# Tuning an antibody against holo-[acyl-carrier-protein] synthase

The target is holo-[acyl-carrier-protein] synthase from Orientia tsutsugamushi: MIYGIGTDIIHIPRIEQLINKYSTKFINRILGKNEITIYQSLSIKQQTNFVAKRFAGKESVAKAIGTGITSSLLLRDIEILNNNLGKPIVYIPNAAKILLNNIKLTEYKIDISLSDDYPLAIAFTVISASI

The starting antibody Fv has a heavy chain (HC) and a light chain (LC), each numbered sequentially: VH: QVQLVQSGAEVKKPGSSVKVSCKASGYDSSKSPISWVRQAPGQGLEYLGIIVFKVDKSNYNEKFKGRVTITADKSTSTAYMELSSLRSEDTAVYYCARGTATPEEAGKPMSVWGQGTMVTVSS VL: DVVMTQSPLSLPVTLGQPASISCRSSQSLVYSNGNTYLYWFQQRPGQSPRRLIYKASNRDSGVPDRFSGSGSGTDFTLKISRVEAEDVGVYYCMQLYDGPPTFGQGTKLEIK

Modelled complex:
């Protein structure tokens, strides 16, 4: 059963401008600690794409949960990391887990797909019941 | 003040594997990525891959994907590069190198290099 | 991958004279922040590489001011205003703009 879906599209040039203007202040607002360490290992073009995809991805996750980004669900609190096959895996904060549990969604799965083709980055998130 | 110390030279037979270590010292190296670069005798530099210790995430040059494995031991601040199915053309000096750990210093890669490890593949 | 092409591959030079090494990339290395993601390394005989120049024109700490980097877009130059005996070695350009780091073939600087 599908609980929710979320999509987001972002212009990569907008992310470029924010990185150029705010530098580490912007990066720290968007990325979690584990994502920052990956970001630091990338070429400059890969860094921009990484941030744009993560921005779109986290917005799509928040939409799929149903709250959007709020004071209790910040972008940096959501982490999107890759497994050994390169598949993106979503990690949500405890506050979001509690919210899903309060609506009796205790057996769920969050799946995400990320893509980019300059100047666009897109994300799509599905939250489903595991049964 | 930051140093990278690599394991000693190795002589290997074709078809075997080699594992080279790179120990970081001087400051908290658990946050700094480690890159691996090789140099065949009389030739230029060739990038192999990188590991980010904190998340145990490795990325590889596609040319070596499937033969190279880069791992880390955070407790000893040591990165490892293992190359399998060795051939004579894998004879090279293997270097580890690191960039900065801070976002403010992004764009200053490979500021510190290890001393290199000679790997000789001969029958 | 971004292809880096150096010239010359061998550069014999007289002590005290200037030297110039060219590096060309298969695509522009200039990012929208105005920075150019081009780097120069020196490898003295028997030693590990040492970074000399970062972001096309910035000297690393401890690098003599006789070394200078310049260029834009796809064409870059490393200059040594007056070559000294200690400058013997191989010089590499490298990009970190897109994809994995890639190096030029190297330029071997020798004293005539």

All structures here are computer models, and their binding effects are predicted rather than measured.

## Trial 1

Is LC Thr36 to Asn plus LC Leu96 to Ser better, worse or the same for binding, compared with the starting design? About the same, by prediction, so the start remains the current lead.

Position 36, in CDR-L1, makes no stable contact either way. In CDR-L3, Leu96 rests against target Ser43 and shares a backbone hydrogen bond with target Ile44. The smaller serine only grazes them, at no apparent cost.

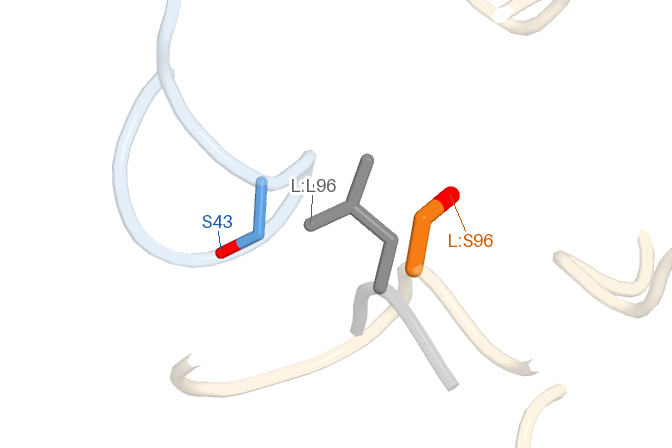
LC Leu96 to Ser beside target Ser43, with the old side chain gray, the new one orange and the target blue. Only one of the repeated predictions is pictured each time, with dashes for its possible hydrogen bonds; a bond that most other predictions lack is treated as absent in the text.

## Trial 2

Does LC Tyr97 to Leu make a poorer binder than the current lead? No, the prediction is an equivalent one, and Tyr97 stays.

Both residues lie against target Ile44 and Lys45. Leucine keeps the backbone hydrogen bond to Lys45 and adds one to Ile44, suggesting that the aromatic ring is dispensable here.

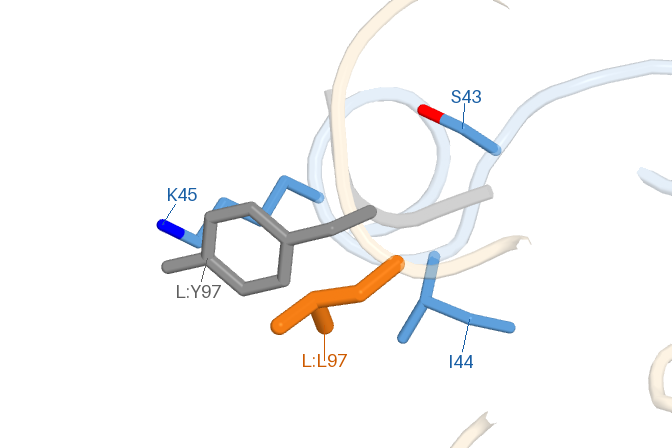
LC Tyr97 to Leu with target Ser43, Ile44 and Lys45.

## Trial 3

Are HC Glu104 to Ile, LC Tyr97 to Leu and LC Gly99 to Ser predicted to strengthen or weaken binding? To weaken it, so none is kept.

The variant has no reliable modelled position, leaving no new contacts to compare. LC Gly99 skims target Ser43 and Gln46, and a side chain might crowd that spot, but the swaps cannot be blamed separately.

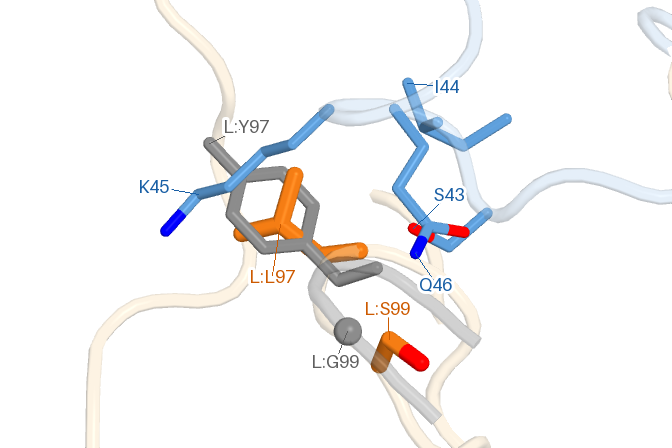
LC Tyr97 to Leu and Gly99 to Ser along target Ser43 through Gln46.

## Trial 4

HC Lys54 to His, LC Tyr37 to Val and LC Gly99 to Thr: keep or toss? Toss; predicted binding worsens sharply.

In the current lead, HC Lys54 touches target Thr37 and LC Tyr37 meets target Ile44. The variant's placement is uncertain. Shortening the tyrosine may uncover that hydrophobic isoleucine, and replacing the glycine may again contribute.

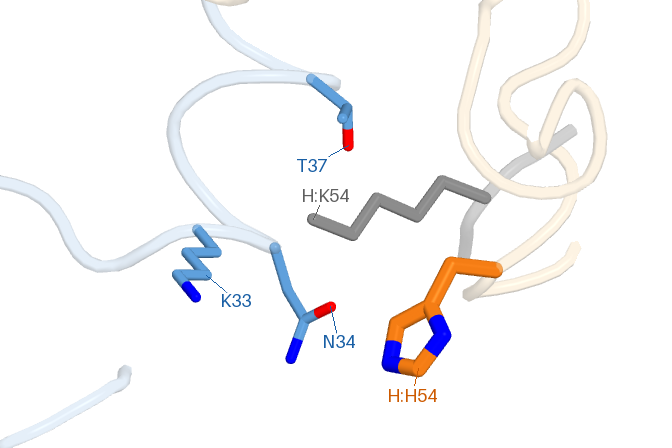
HC Lys54 to His near target Lys33, Asn34 and Thr37.

## Trial 5

Is binding better, worse or the same with HC Val52 to Phe and LC Asp98 to Ser? Far worse, by prediction, and both are dropped.

HC Val52 sits against target Thr37, while LC Asp98 forms a salt bridge with target Lys45. Excess bulk and a lost charge pair are both plausible causes, though the new complex is too uncertain to tell.

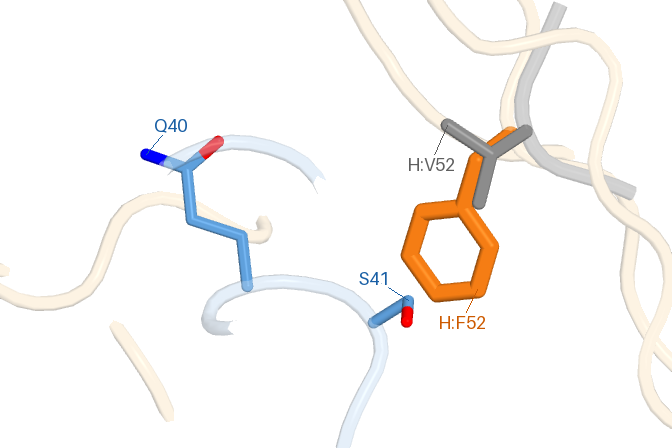
HC Val52 to Phe near target Gln40 and Ser41, with the old binder overlaid on the new pose.

## Trial 6

Do HC Pro33 to Ser and LC Tyr31 to Trp make a poorer binder? No, a comparable one is predicted, and the current lead stands.

Serine loses proline's contact with target Ser41. Tryptophan keeps tyrosine's contact with target Ile44 and spreads over Glu16, Lys45 and Thr48, hydrogen bonding to Asn20 instead of Thr48. Gains and losses may cancel.

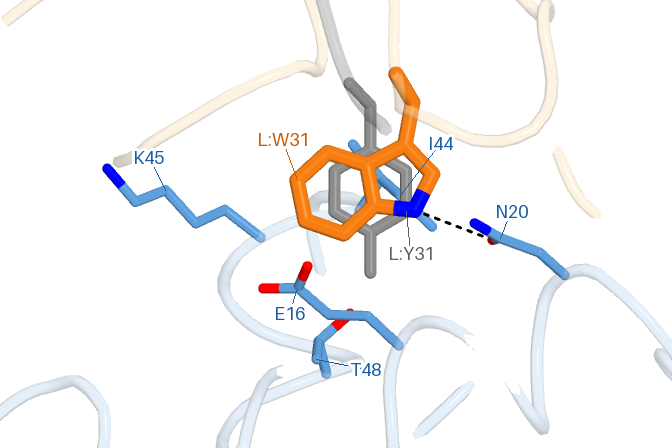
LC Tyr31 to Trp among target Glu16, Asn20, Ile44, Lys45 and Thr48.

## Trial 7

Should HC Pro33 to Ile and HC Lys54 to Arg strengthen or weaken binding? They are predicted to strengthen it, and this becomes the current lead.

In CDR-H1, isoleucine keeps the contact with target Ser41 and also reaches Gln40. In CDR-H2, arginine still touches target Thr37, extends to Lys33 and Asn34, and hydrogen bonds to Asn34. Both the branched hydrocarbon and the long hydrogen bond donor seem to cover this helix more fully, but their contributions cannot be separated.

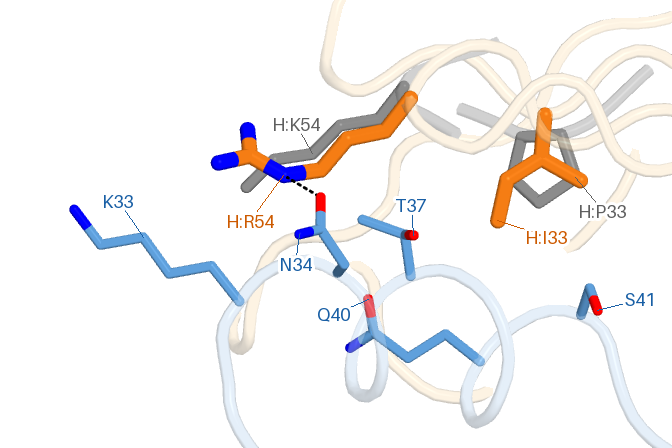
HC Lys54 to Arg and Pro33 to Ile with target Lys33, Asn34, Thr37, Gln40 and Ser41.

## Trial 8

HC Ala101 to Asn and HC Thr102 to Asp: keep or toss? Either would do, as predicted binding hardly moves, so the current lead stays.

In CDR-H3, position 101 trades contact with target Thr37 for a backbone hydrogen bond to target Gln40. Position 102 keeps its own backbone bond to Gln40, which need not depend on the side chain.

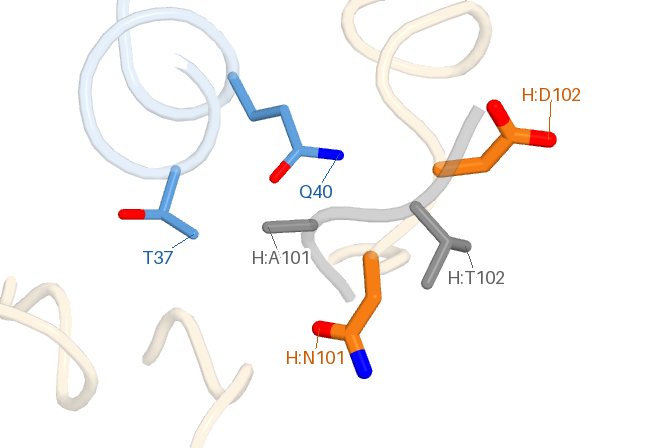
HC Ala101 to Asn and Thr102 to Asp beside target Thr37 and Gln40.

## Trial 9

Is LC Asp98 to Glu better, worse or the same for binding? Computed binding is about the same, and Asp98 stays.

Both acids form the salt bridge with target Lys45, so the exact length seems to matter little.

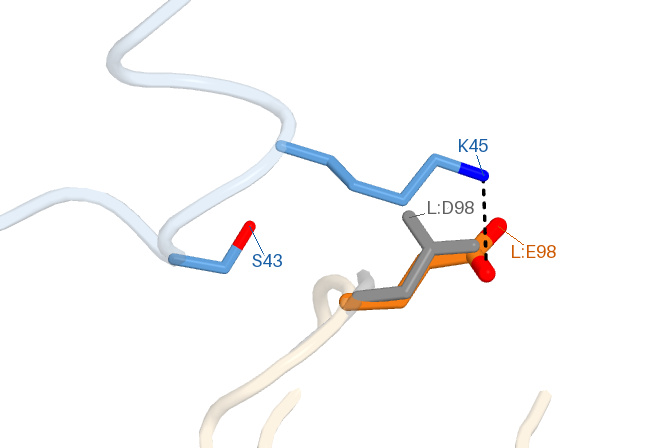
LC Asp98 to Glu with target Ser43 and Lys45.

## Trial 10

Does combining LC Leu96 to Ser, Tyr97 to Leu and Asp98 to Glu make a poorer binder? Yes, a far poorer one by prediction, and it is discarded.

The original residues hold target Ser43, Ile44 and Lys45, whereas the variant finds no dependable fit. Each swap appears in an earlier neutral trial, but together they may loosen CDR-L3 too much.

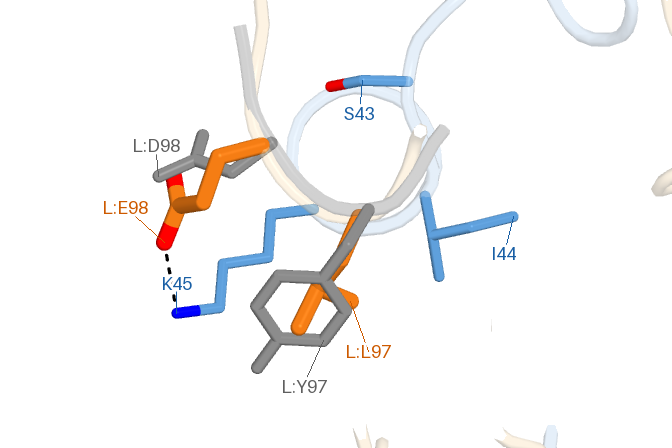
LC Tyr97 to Leu and Asp98 to Glu near target Ser43, Ile44 and Lys45.

## Trial 11

Are HC Lys57 to Pro and LC Tyr97 to Leu expected to strengthen or weaken binding? To weaken it greatly, so neither carries forward.

HC Lys57 only brushes target Asn82, and the new contacts are uncertain. Since the leucine alone is neutral in trial 2, suspicion falls on proline, whose constrained backbone may distort CDR-H2.

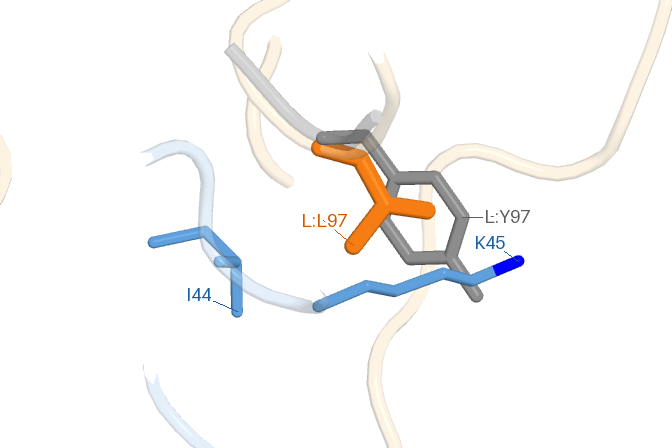
LC Tyr97 to Leu beside target Ile44 and Lys45.

## Trial 12

HC Glu104 to Ile: keep or toss? Toss; modelled binding worsens.

Glutamate has no lasting contact, while isoleucine nestles among target Ile27, Ile36, Tyr39 and Gln40. However, HC Arg54 loses its hydrogen bond to target Asn34 and sits near the similarly charged Lys33, and HC Ile33 loses target Gln40. Those costs may outweigh the new hydrophobic contact.

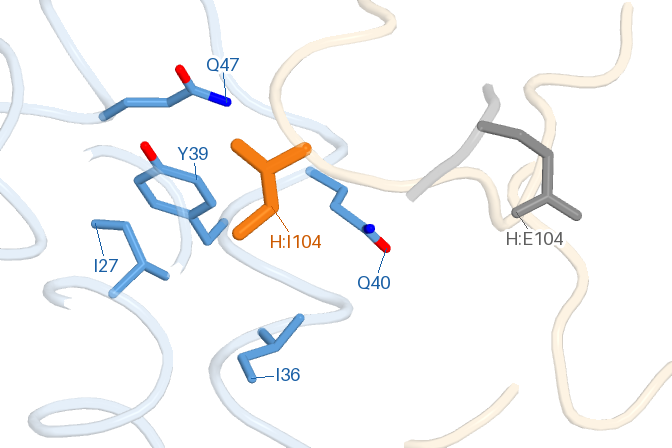
HC Glu104 to Ile among target Ile27, Ile36, Tyr39, Gln40 and Gln47, with the old binder overlaid on the new pose.

## Trial 13

Is binding better, worse or the same with HC Lys57 to His, Glu104 to Ile and Ala106 to Pro? Better, by prediction, and all three enter the current lead.

HC His57 now meets target Ile38. HC Ile104 touches target Thr24 and makes backbone hydrogen bonds to Tyr39 and Gln47. Where alanine only skims target Gln40, HC Pro106 lies against Ser43, Ile44 and Gln47, perhaps also stiffening CDR-H3. Since the isoleucine alone is unfavorable, one or both companions probably make the difference.

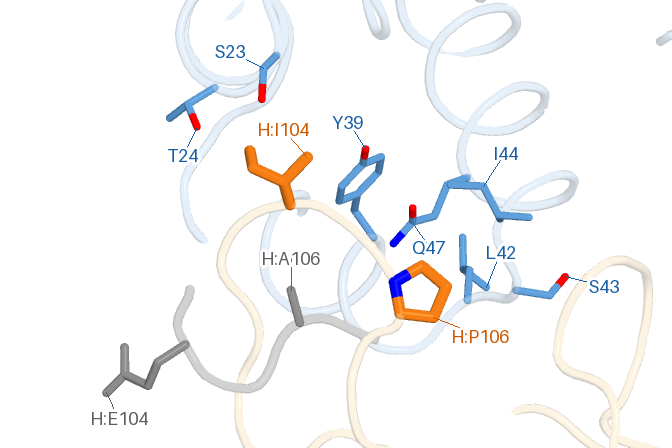
HC Glu104 to Ile and Ala106 to Pro near target Thr24, Tyr39, Ser43, Ile44 and Gln47, with the old binder overlaid on the new pose.

## Trial 14

Does HC Pro103 to Asn make a poorer binder? No, a slightly better one is predicted, and it becomes the current lead.

Both residues make only glancing contact with target Gln40, so the contacts do not explain the gain.

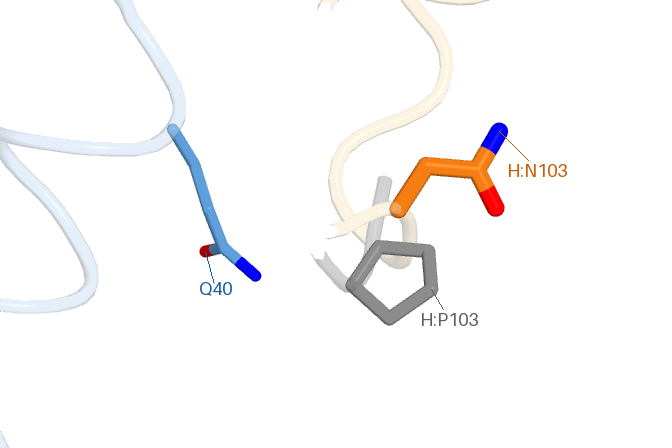
HC Pro103 to Asn beside target Gln40.

## Trial 15

Are HC Ala101 to Thr, LC Leu96 to Ser and LC Pro101 to Tyr predicted to strengthen or weaken binding? To weaken it, so the current lead stands.

HC position 101 has no stable contact either way. Unlike proline, LC Tyr101 reaches target Ser43 and hydrogen bonds to the Ser41 backbone. But LC position 96 loses target Ser43, and HC Pro106 loses both Ser43 and Ile44, possibly a poor exchange.

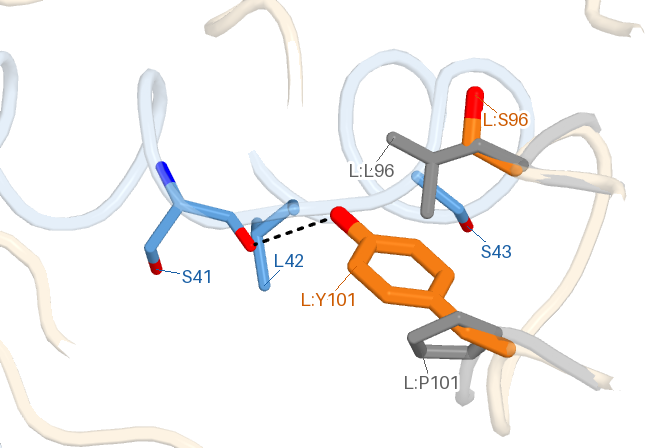
LC Leu96 to Ser and Pro101 to Tyr with target Ser41, Leu42 and Ser43.

## What this target wants

The best design comes from trial 14 and carries HC Ile33, Arg54, His57, Asn103, Ile104 and Pro106. Its predicted binding is far better than the start's, with moderate confidence in the modelled interface.

Its sequence is: VH: QVQLVQSGAEVKKPGSSVKVSCKASGYDSSKSIISWVRQAPGQGLEYLGIIVFRVDHSNYNEKFKGRVTITADKSTSTAYMELSSLRSEDTAVYYCARGTATNIEPGKPMSVWGQGTMVTVSS VL: DVVMTQSPLSLPVTLGQPASISCRSSQSLVYSNGNTYLYWFQQRPGQSPRRLIYKASNRDSGVPDRFSGSGSGTDFTLKISRVEAEDVGVYYCMQLYDGPPTFGQGTKLEIK

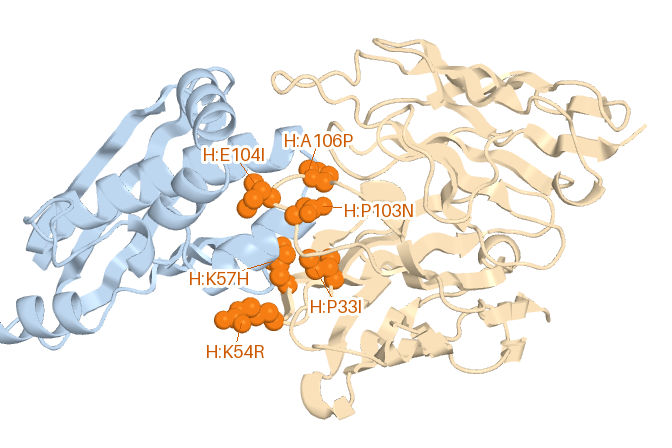
The final complex, with the target pale blue, the binder pale orange and side chains that differ from the start as orange spheres.

The predictions favor broad coverage of the target helix from Asn34 to Ser41. Aliphatic side chains at HC 33, 50, 52 and 55 supply much of it, joined by a long hydrogen bond donor at HC 54 and histidine at HC 57. In CDR-H3, Ile104 reaches target Thr24 and Pro106 covers Ser43, Ile44 and Gln47, a pair favored together with HC His57.

On the light chain, the predictions favor keeping the original grip. LC Tyr31 and Tyr37 set aromatic rings against target Ile44, and polar LC Ser32 bonds to target Glu16 and Asn20. LC Leu96 and Tyr97 pair backbones with target Ile44 and Lys45, while an acid at LC 98 matches that lysine's charge.

Changes to avoid, though tested only in combination, include replacing LC Gly99, shrinking LC Tyr37, neutralizing LC Asp98, and placing bulky rings at HC 52 or LC 101 or proline at HC 57. Above all, the predictions favor judging swaps in context: tolerated changes can fail together, and one that hurts alone can belong to a better design.